# Nanobody edits against an Imm10 family immunity protein

The target was an Imm10 family immunity protein from Enterobacterales.

Target sequence: MSDMESVVRFSANFINCYTEDDVPVIGIGDDPNEPEHYIIISQFIDIDESIDESIGFQGHFFDAEVSNAISKLELNKNQLLINIKSDKMEKIKAHKIHIKIDVSKEKFQLLIEYIQNIFSQSTVVIEITNT

Starting nanobody, numbered sequentially along the chain: QVQLVESGGGSVQAGGSLRLSCAASGYTRSIFATAWFRQAPGKGDERVAVILKVFGGTNYADSVKGRFTISQDNAKNTVYLQMNSLKPEDTALYYCASRSSASPGGPYDNWGQGTQVTVSS

Predicted complex (target, then binder):
Amino acid sequence: MSDMESVVRFSANFINCYTEDDVPVIGIGDDPNEPEHYIIISQFIDIDESIDESIGFQGHFFDAEVSNAISKLELNKNQLLINIKSDKMEKIKAHKIHIKIDVSKEKFQLLIEYIQNIFSQSTVVIEITNT
Amino acid sequence: QVQLVESGGGSVQAGGSLRLSCAASGYTRSIFATAWFRQAPGKGDERVAVILKVFGGTNYADSVKGRFTISQDNAKNTVYLQMNSLKPEDTALYYCASRSSASPGGPYDNWGQGTQVTVSS
């Protein structure tokens, strides 16, 4: 019987955003050299799939990349909150991911730009509260 | 499946430099880390440098710190090893390997064939 709340929580002090062969990638983690807690979000667009299916999600707490996993993403001044779609919760082993972010303003702004780029035509609810 | 192909080996005088390349193809999104190993005649394998694909962090063996630099160009799916101030002791078959596991001690899943580096005095 699962608990009332299945939430993965961690702190991240490292963000890397880049584009590889037209695939934008976001990495968020607690150590650039030996990450113990991390997530990776990437977008690989296939002409025969929806934008939602093009968005892949990886994390330290589950085994393999899961597509179309995110229902909502909230980003504010020091937190990233991710809600997982109900049909993907078993594979991802979480309902929600709560990340406390401690990075430079330049890295935080880059994260905003990549989130907007990756999710812009998706059905994912995006809430960015800039302060 | 990932395929790895090394290039850039050769012969050089002590004090010289070489740059090795490790080109990856196939399902490169599975790569968590890429490492350079070397094997000198009659010796076991030594992992000389590691780089994390997404996070970019690096680690070096003490024997090469300050002389070797690992880097990557993710747009080209290529990892480099810049070897400066080469010594005869650096003579070895150099090969790259990748692992999909986040664990630093996790097994390397894919291995290249290797490229020979020979450093003469």

All structures and effects on binding came from a model's predictions, not from measurement.

## Glycine 57 to valine, proline 104 to leucine

With these edits in place, predicted binding was far weaker than for the starting design, the first reference. In CDR2, Gly57 had formed a backbone-to-backbone hydrogen bond with target Pro32, while Pro104 in CDR3 had no steady contact. The mutant could not be placed reliably. Branched valine may have distorted a turn that suited glycine, though neither edit was tested alone.

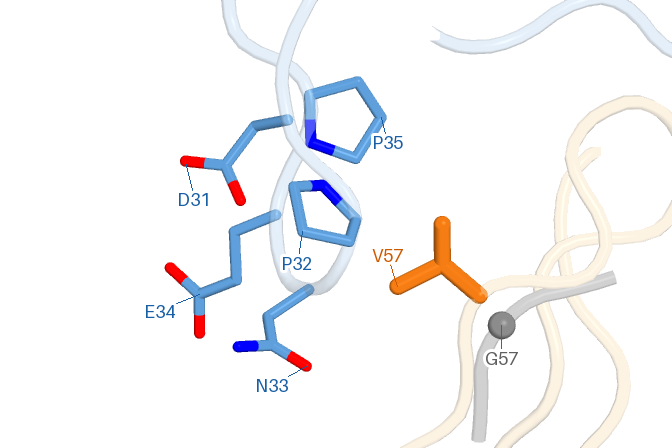
Glycine 57 to valine beside target Asp31 to Pro35, with the old side chain gray, the new one orange and target residues blue. Each close-up shows one of several predicted models, with close polar atoms joined by dashes; the text goes by what most predictions agree on, which may be fewer bonds.

## Glycine 56 to glutamate, proline 104 to serine

This mutant's predicted affinity rose above the reference. Gly56 in CDR2 had only grazed target Pro32, whereas Glu56 hydrogen-bonded to target Asn16. Ser104 brushed target Glu34, where proline had made no lasting contact. The added polar contact or a more flexible CDR3 could have helped. Both edits were carried forward in the new reference.

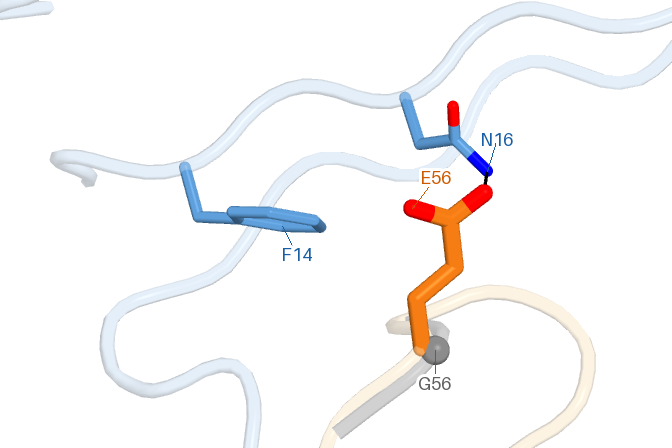
Glycine 56 to glutamate, with target Phe14 and Asn16.

## Lysine 53 to tyrosine, threonine 58 to isoleucine

These CDR2 edits were predicted to reduce affinity. Lys53 had formed a salt bridge with target Glu20, but uncharged Tyr53 merely skimmed target Tyr18. Thr58's backbone hydrogen bond to target Asn33 vanished with isoleucine. Binder Glu56 also left Asn16 for target Phe14 and Pro32, and binder Phe55 reached target Gly29. The new contacts apparently did not repay the lost polar ones, and the reference stood.

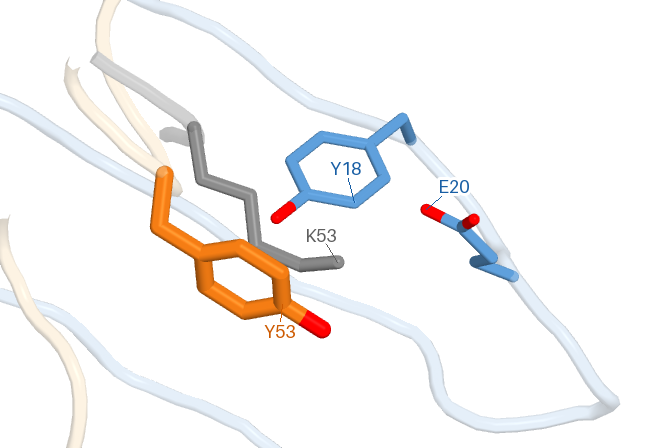
Lysine 53 to tyrosine, with target Tyr18 and Glu20.

## Phenylalanine 55 to serine, asparagine 59 to arginine

Per the model, binding after these CDR2 edits moved sharply downward, and no dependable pose emerged. Phe55 had nestled among target Phe14, Gly27, Ile28, Pro32, Pro35, Tyr38 and Ile40, while Asn59 had only brushed target Asn33 and Glu34. Small, polar serine could hardly fill that hydrophobic pocket, making it the likelier cause. Neither edit was kept.

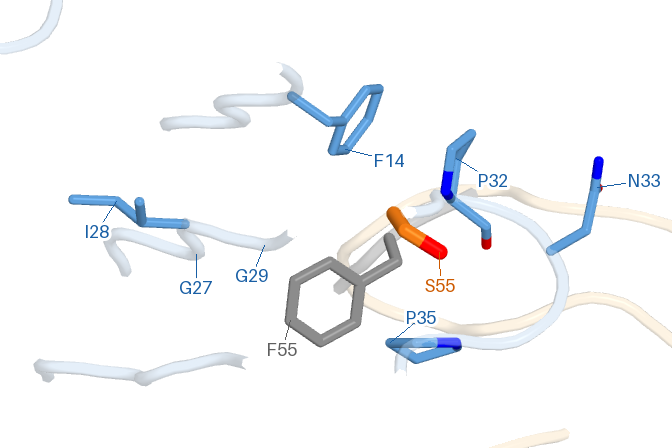
Phenylalanine 55 to serine, laid onto the earlier design's pose, with target Phe14, Gly27, Ile28, Pro32 and Pro35.

## Leucine 52 to threonine, valine 54 to tryptophan

With this CDR2 pair in place, modelled binding was much weaker than for the reference. Leu52 had rested on target Pro35; Thr52 instead lay against target Asn33 and hydrogen-bonded to the Pro32 backbone. Trp54 retained valine's contacts with target Val25 and Ile40 but lost its backbone hydrogen bond to Asn16. The bonds from binder Glu56 to Asn16 and Gly57 to Pro32 also disappeared, suggesting that the bulky ring had displaced the loop. The mutant was dropped.

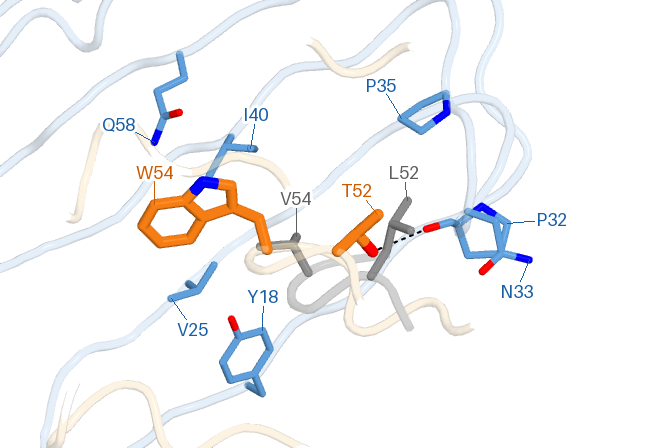
Valine 54 to tryptophan and leucine 52 to threonine, with target Val25, Pro32, Asn33, Pro35 and Ile40.

## Valine 54 to alanine, phenylalanine 55 to glycine

The mutant's computed affinity sank far below the reference, with no trustworthy arrangement on the target. Val54 had covered target Val25 and Ile40, and Phe55 had filled the adjoining pocket. Shrinking both probably removed the hydrophobic core of the interface. The reference was unchanged.

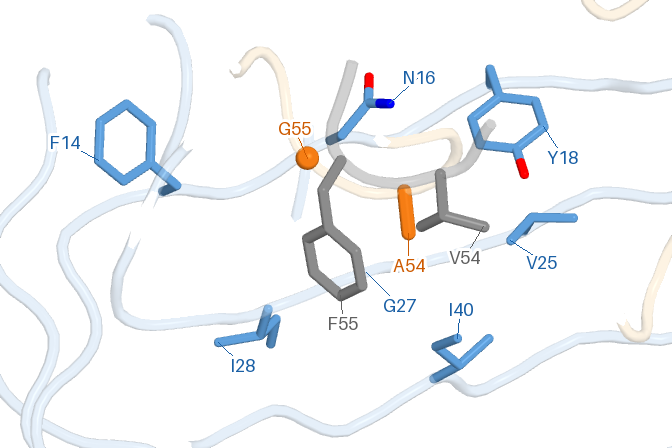
Phenylalanine 55 to glycine and valine 54 to alanine, with target Phe14, Val25, Gly27, Ile28 and Ile40.

## Glutamate 56 to threonine, asparagine 59 to histidine

The model rated this pair as affinity-enhancing. Thr56 gave up glutamate's hydrogen bond to target Asn16 and only lightly touched Phe14, Asn16 and Pro32, so that bond was evidently dispensable. Where Asn59 had made glancing contacts, His59 hydrogen-bonded to the target Asn33 backbone and leaned on Glu34. That grip may have helped, as might removing a negative charge near an acidic target. This mutant became the reference.

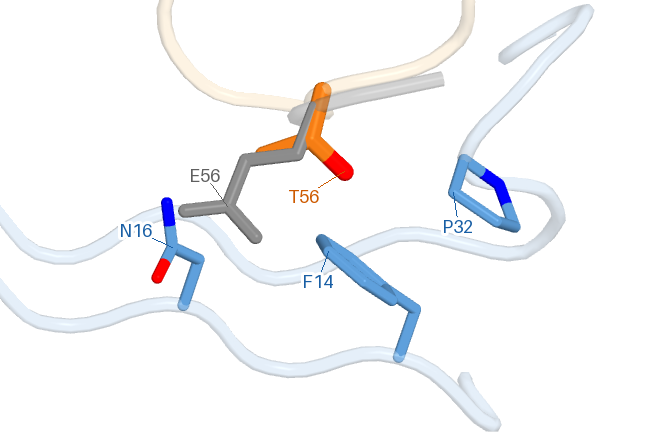
Glutamate 56 to threonine, with target Phe14, Asn16 and Pro32.

## Leucine 52 to tryptophan, valine 54 to proline

Predicted binding after these edits fell steeply, and the model found no convincing pose. Leu52 had lain on target Pro35, while Val54 had contacted target Ile40 and hydrogen-bonded to Asn16 through its backbone. Proline lacks a backbone NH and restricts loop shape, so it could have disrupted that bond, but this mutant alone could not separate the edits. The reference stayed.

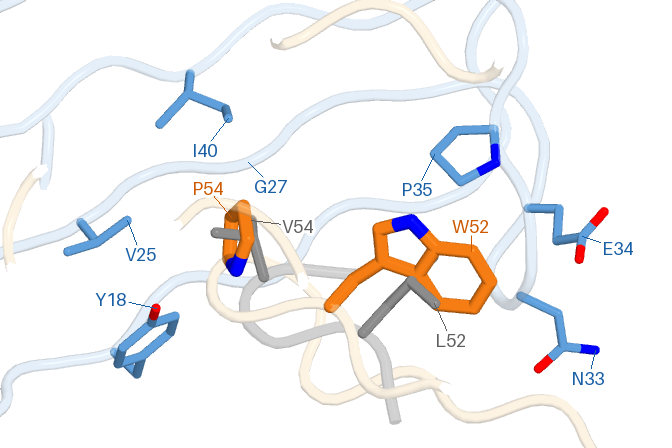
Valine 54 to proline and leucine 52 to tryptophan, with target Val25, Asn33, Pro35 and Ile40.

## Threonine 58 to asparagine, alanine 102 to leucine

With these edits, binding was expected to be far weaker than for the reference. Asn58, like threonine, just grazed target Asn33. In CDR3, Leu102 kept alanine's packing on target Tyr38, added a backbone hydrogen bond to it and reached target Asp63. The contacts did not explain the decline. Both edits were discarded.

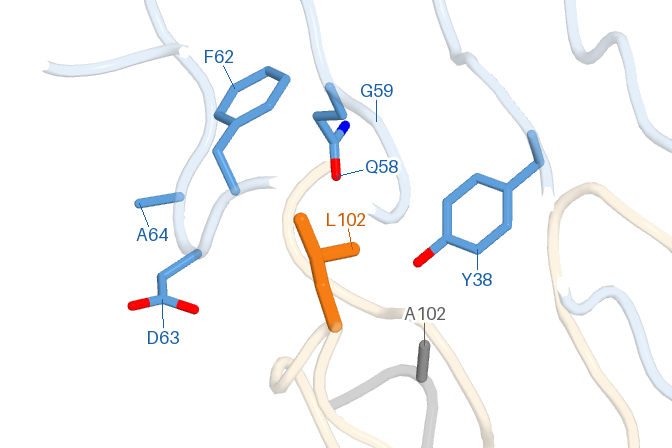
Alanine 102 to leucine, with target Tyr38, Gln58 and Asp63.

## Leucine 52 to tryptophan, histidine 59 to asparagine

This mutant's predicted affinity climbed above the reference. Trp52 spanned target Asn33 and Pro35, where leucine had covered only Pro35; its broad ring plausibly suited this loop. The restored Asn59 kept the hydrogen bond to the Asn33 backbone but lost histidine's packing on Glu34.

The pose also shifted. In CDR1, Arg29 gained target Val23, Phe32 traded target Pro35 for Ile40, and Thr28 lost a hydrogen bond to target Glu20. Binder Phe55 left Ile28, while Ser101 in CDR3 bonded to the target Asp63 backbone. Both edits passed into the new reference.

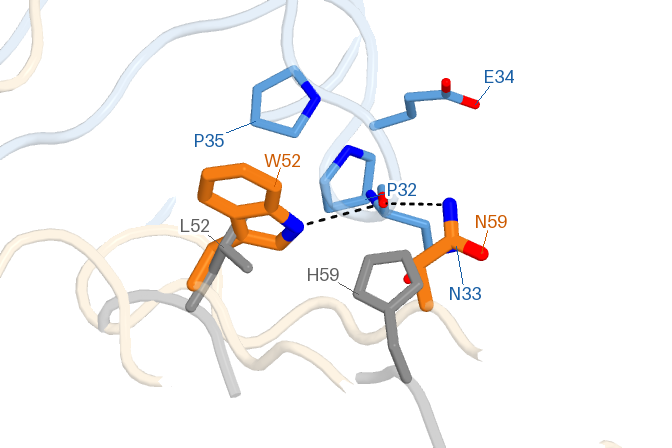
Leucine 52 to tryptophan and histidine 59 to asparagine, with target Pro32, Asn33, Glu34 and Pro35.

## Glycine 57 to lysine, serine 101 to valine

These edits were strongly affinity-reducing in the prediction, and left the pose uncertain. Gly57 had sat lightly against target Pro32 and Asn33, and Ser101 had bonded to the target Asp63 backbone. Valine has no hydroxyl to offer there. Both replacements of Gly57 had now accompanied large losses, hinting that the turn needed glycine. The reference held.

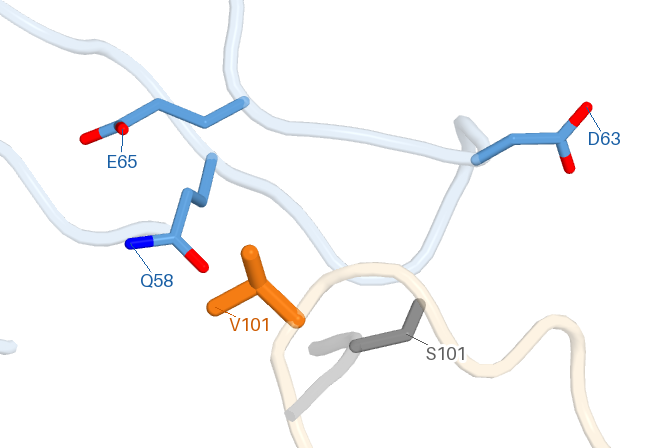
Serine 101 to valine, laid onto the earlier design's pose, with target Gln58, Asp63 and Glu65.

## Phenylalanine 32 to tyrosine, lysine 53 to aspartate

Per the model, binding dropped a long way after these edits. Asp53 lost the salt bridge to target Glu20, which it would tend to repel, and only skimmed Asn16 and Tyr18. Tyr32 kept target Ile40 but exchanged Tyr38 for Gln58 and a hydrogen bond to Glu65. The pose moved: binder Trp52 lost Asn33, Val54 lost Val25, and Asn59 switched its bond from Asn33 to Glu34. Charge reversal was a plausible cause, though not isolated. Neither edit was retained.

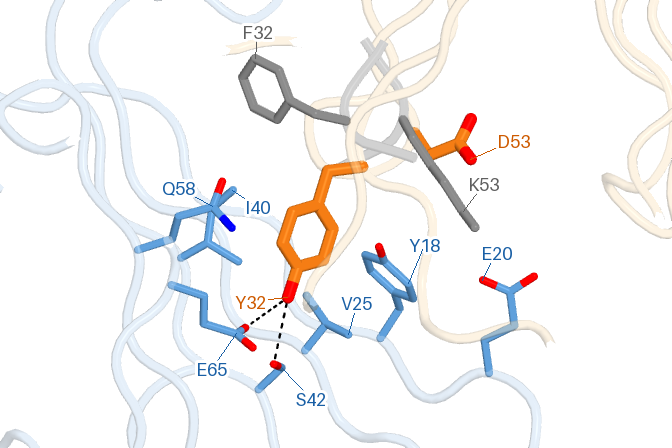
Phenylalanine 32 to tyrosine and lysine 53 to aspartate, with target Tyr18, Glu20, Ile40, Gln58 and Glu65.

## Tryptophan 52 to leucine, valine 54 to proline

With this pair in place, predicted binding was again far weaker, without a credible pose. The edits removed the ring lying on target Asn33 and Pro35 and the valine anchored at target Asn16, Val25 and Ile40. Earlier references had tolerated Leu52, and Pro54 had now fared badly beside both leucine and tryptophan, which pointed to the proline. The reference remained.

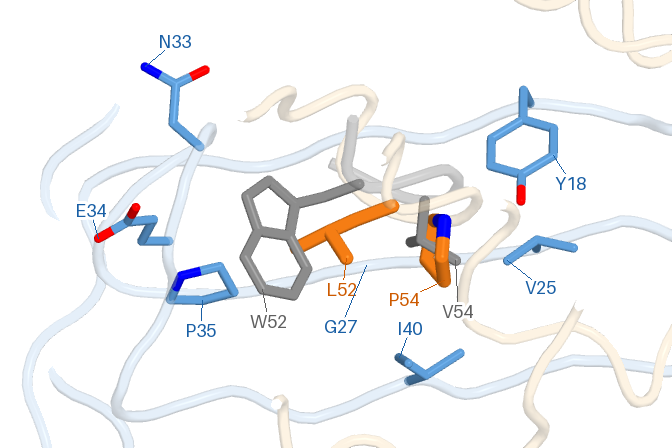
Valine 54 to proline and tryptophan 52 to leucine, with target Val25, Asn33, Pro35 and Ile40.

## Phenylalanine 55 to tryptophan, asparagine 59 to tyrosine

The mutant's modelled affinity fell far below the reference. Trp55 kept phenylalanine's contacts and added target Ile28 and Ile40, but Tyr59 lost the Asn33 backbone bond and had no stable partner. Binder Trp52 slid from Pro35 to Glu34, Val54 lost Val25, and Ser101 released Asp63, although Gly57 bonded to Pro32 again. The larger rings may have unseated their neighbors. The edits were not kept.

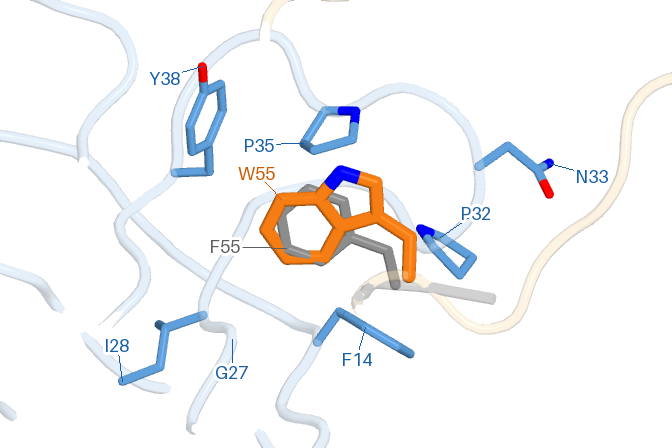
Phenylalanine 55 to tryptophan, with target Phe14, Gly27, Ile28, Pro32, Pro35 and Tyr38.

## Phenylalanine 32 to tryptophan, serine 103 to tyrosine

The model found this pair roughly affinity-neutral. Trp32 packed on target Tyr38 and Ile40, as phenylalanine had. In CDR3, Tyr103 extended serine's contact with target Asp63 to Phe61 and Phe62. Binder Phe55 regained Ile28, and Ser104 traded packing on target His60 for a hydrogen bond to its backbone. There seemed to be room for larger rings but no net benefit, so the reference was kept.

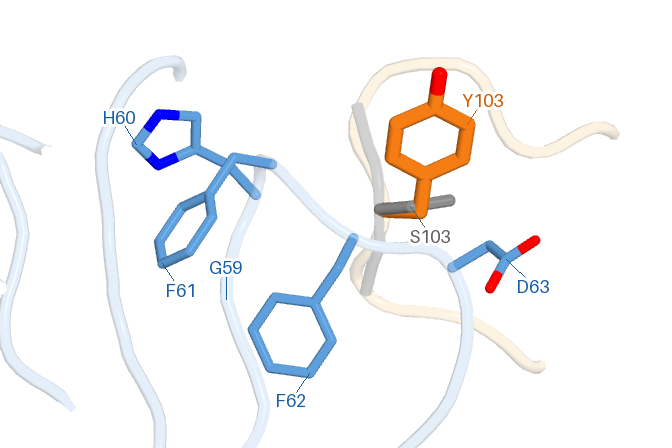
Serine 103 to tyrosine, with target His60, Phe61, Phe62 and Asp63.

## Final design

The best design was the mutant that combined leucine 52 to tryptophan with histidine 59 to asparagine. It differed from the start by Trp52, Thr56 and Ser104, and was predicted to bind far better, with a confidently modelled interface.

Final sequence: QVQLVESGGGSVQAGGSLRLSCAASGYTRSIFATAWFRQAPGKGDERVAVIWKVFTGTNYADSVKGRFTISQDNAKNTVYLQMNSLKPEDTALYYCASRSSASSGGPYDNWGQGTQVTVSS

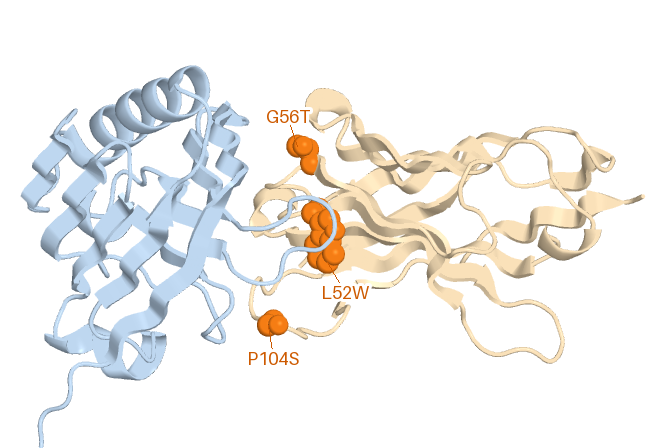
The final complex, with the target pale blue, the binder pale orange and side chains that differ from the start as orange spheres.

## What the predictions favored

The predictions favored an interface centered on CDR2. Binder Phe55 filled the pocket of target Phe14, Gly27, Pro32, Pro35 and Tyr38. Compact, hydrophobic Val54 covered Val25 and Ile40 and bonded through its backbone to Asn16. Position 53 suited a positive charge facing target Glu20. Against the target's Pro32 to Pro35 loop, the preferred set was a broad aromatic at 52, glycine at 57, threonine at 58 and a hydrogen-bonding asparagine or histidine at 59.

Around this core, binder Arg29 packed on target Val23 and Phe44, and an aromatic at 32 covered Tyr38 and Ile40. In CDR3, small Ser101, Ala102 and Ser104 hydrogen-bonded to target Asp63, Tyr38 and His60, respectively, while position 103 tolerated a ring.

Since edits came in pairs, most individual preferences remained inferences. The predictions argued against proline at 54, shrinking or enlarging 54 and 55, losing the charge at 53, and replacing Gly57. Extra contacts from a larger side chain did not by themselves signal better predicted binding.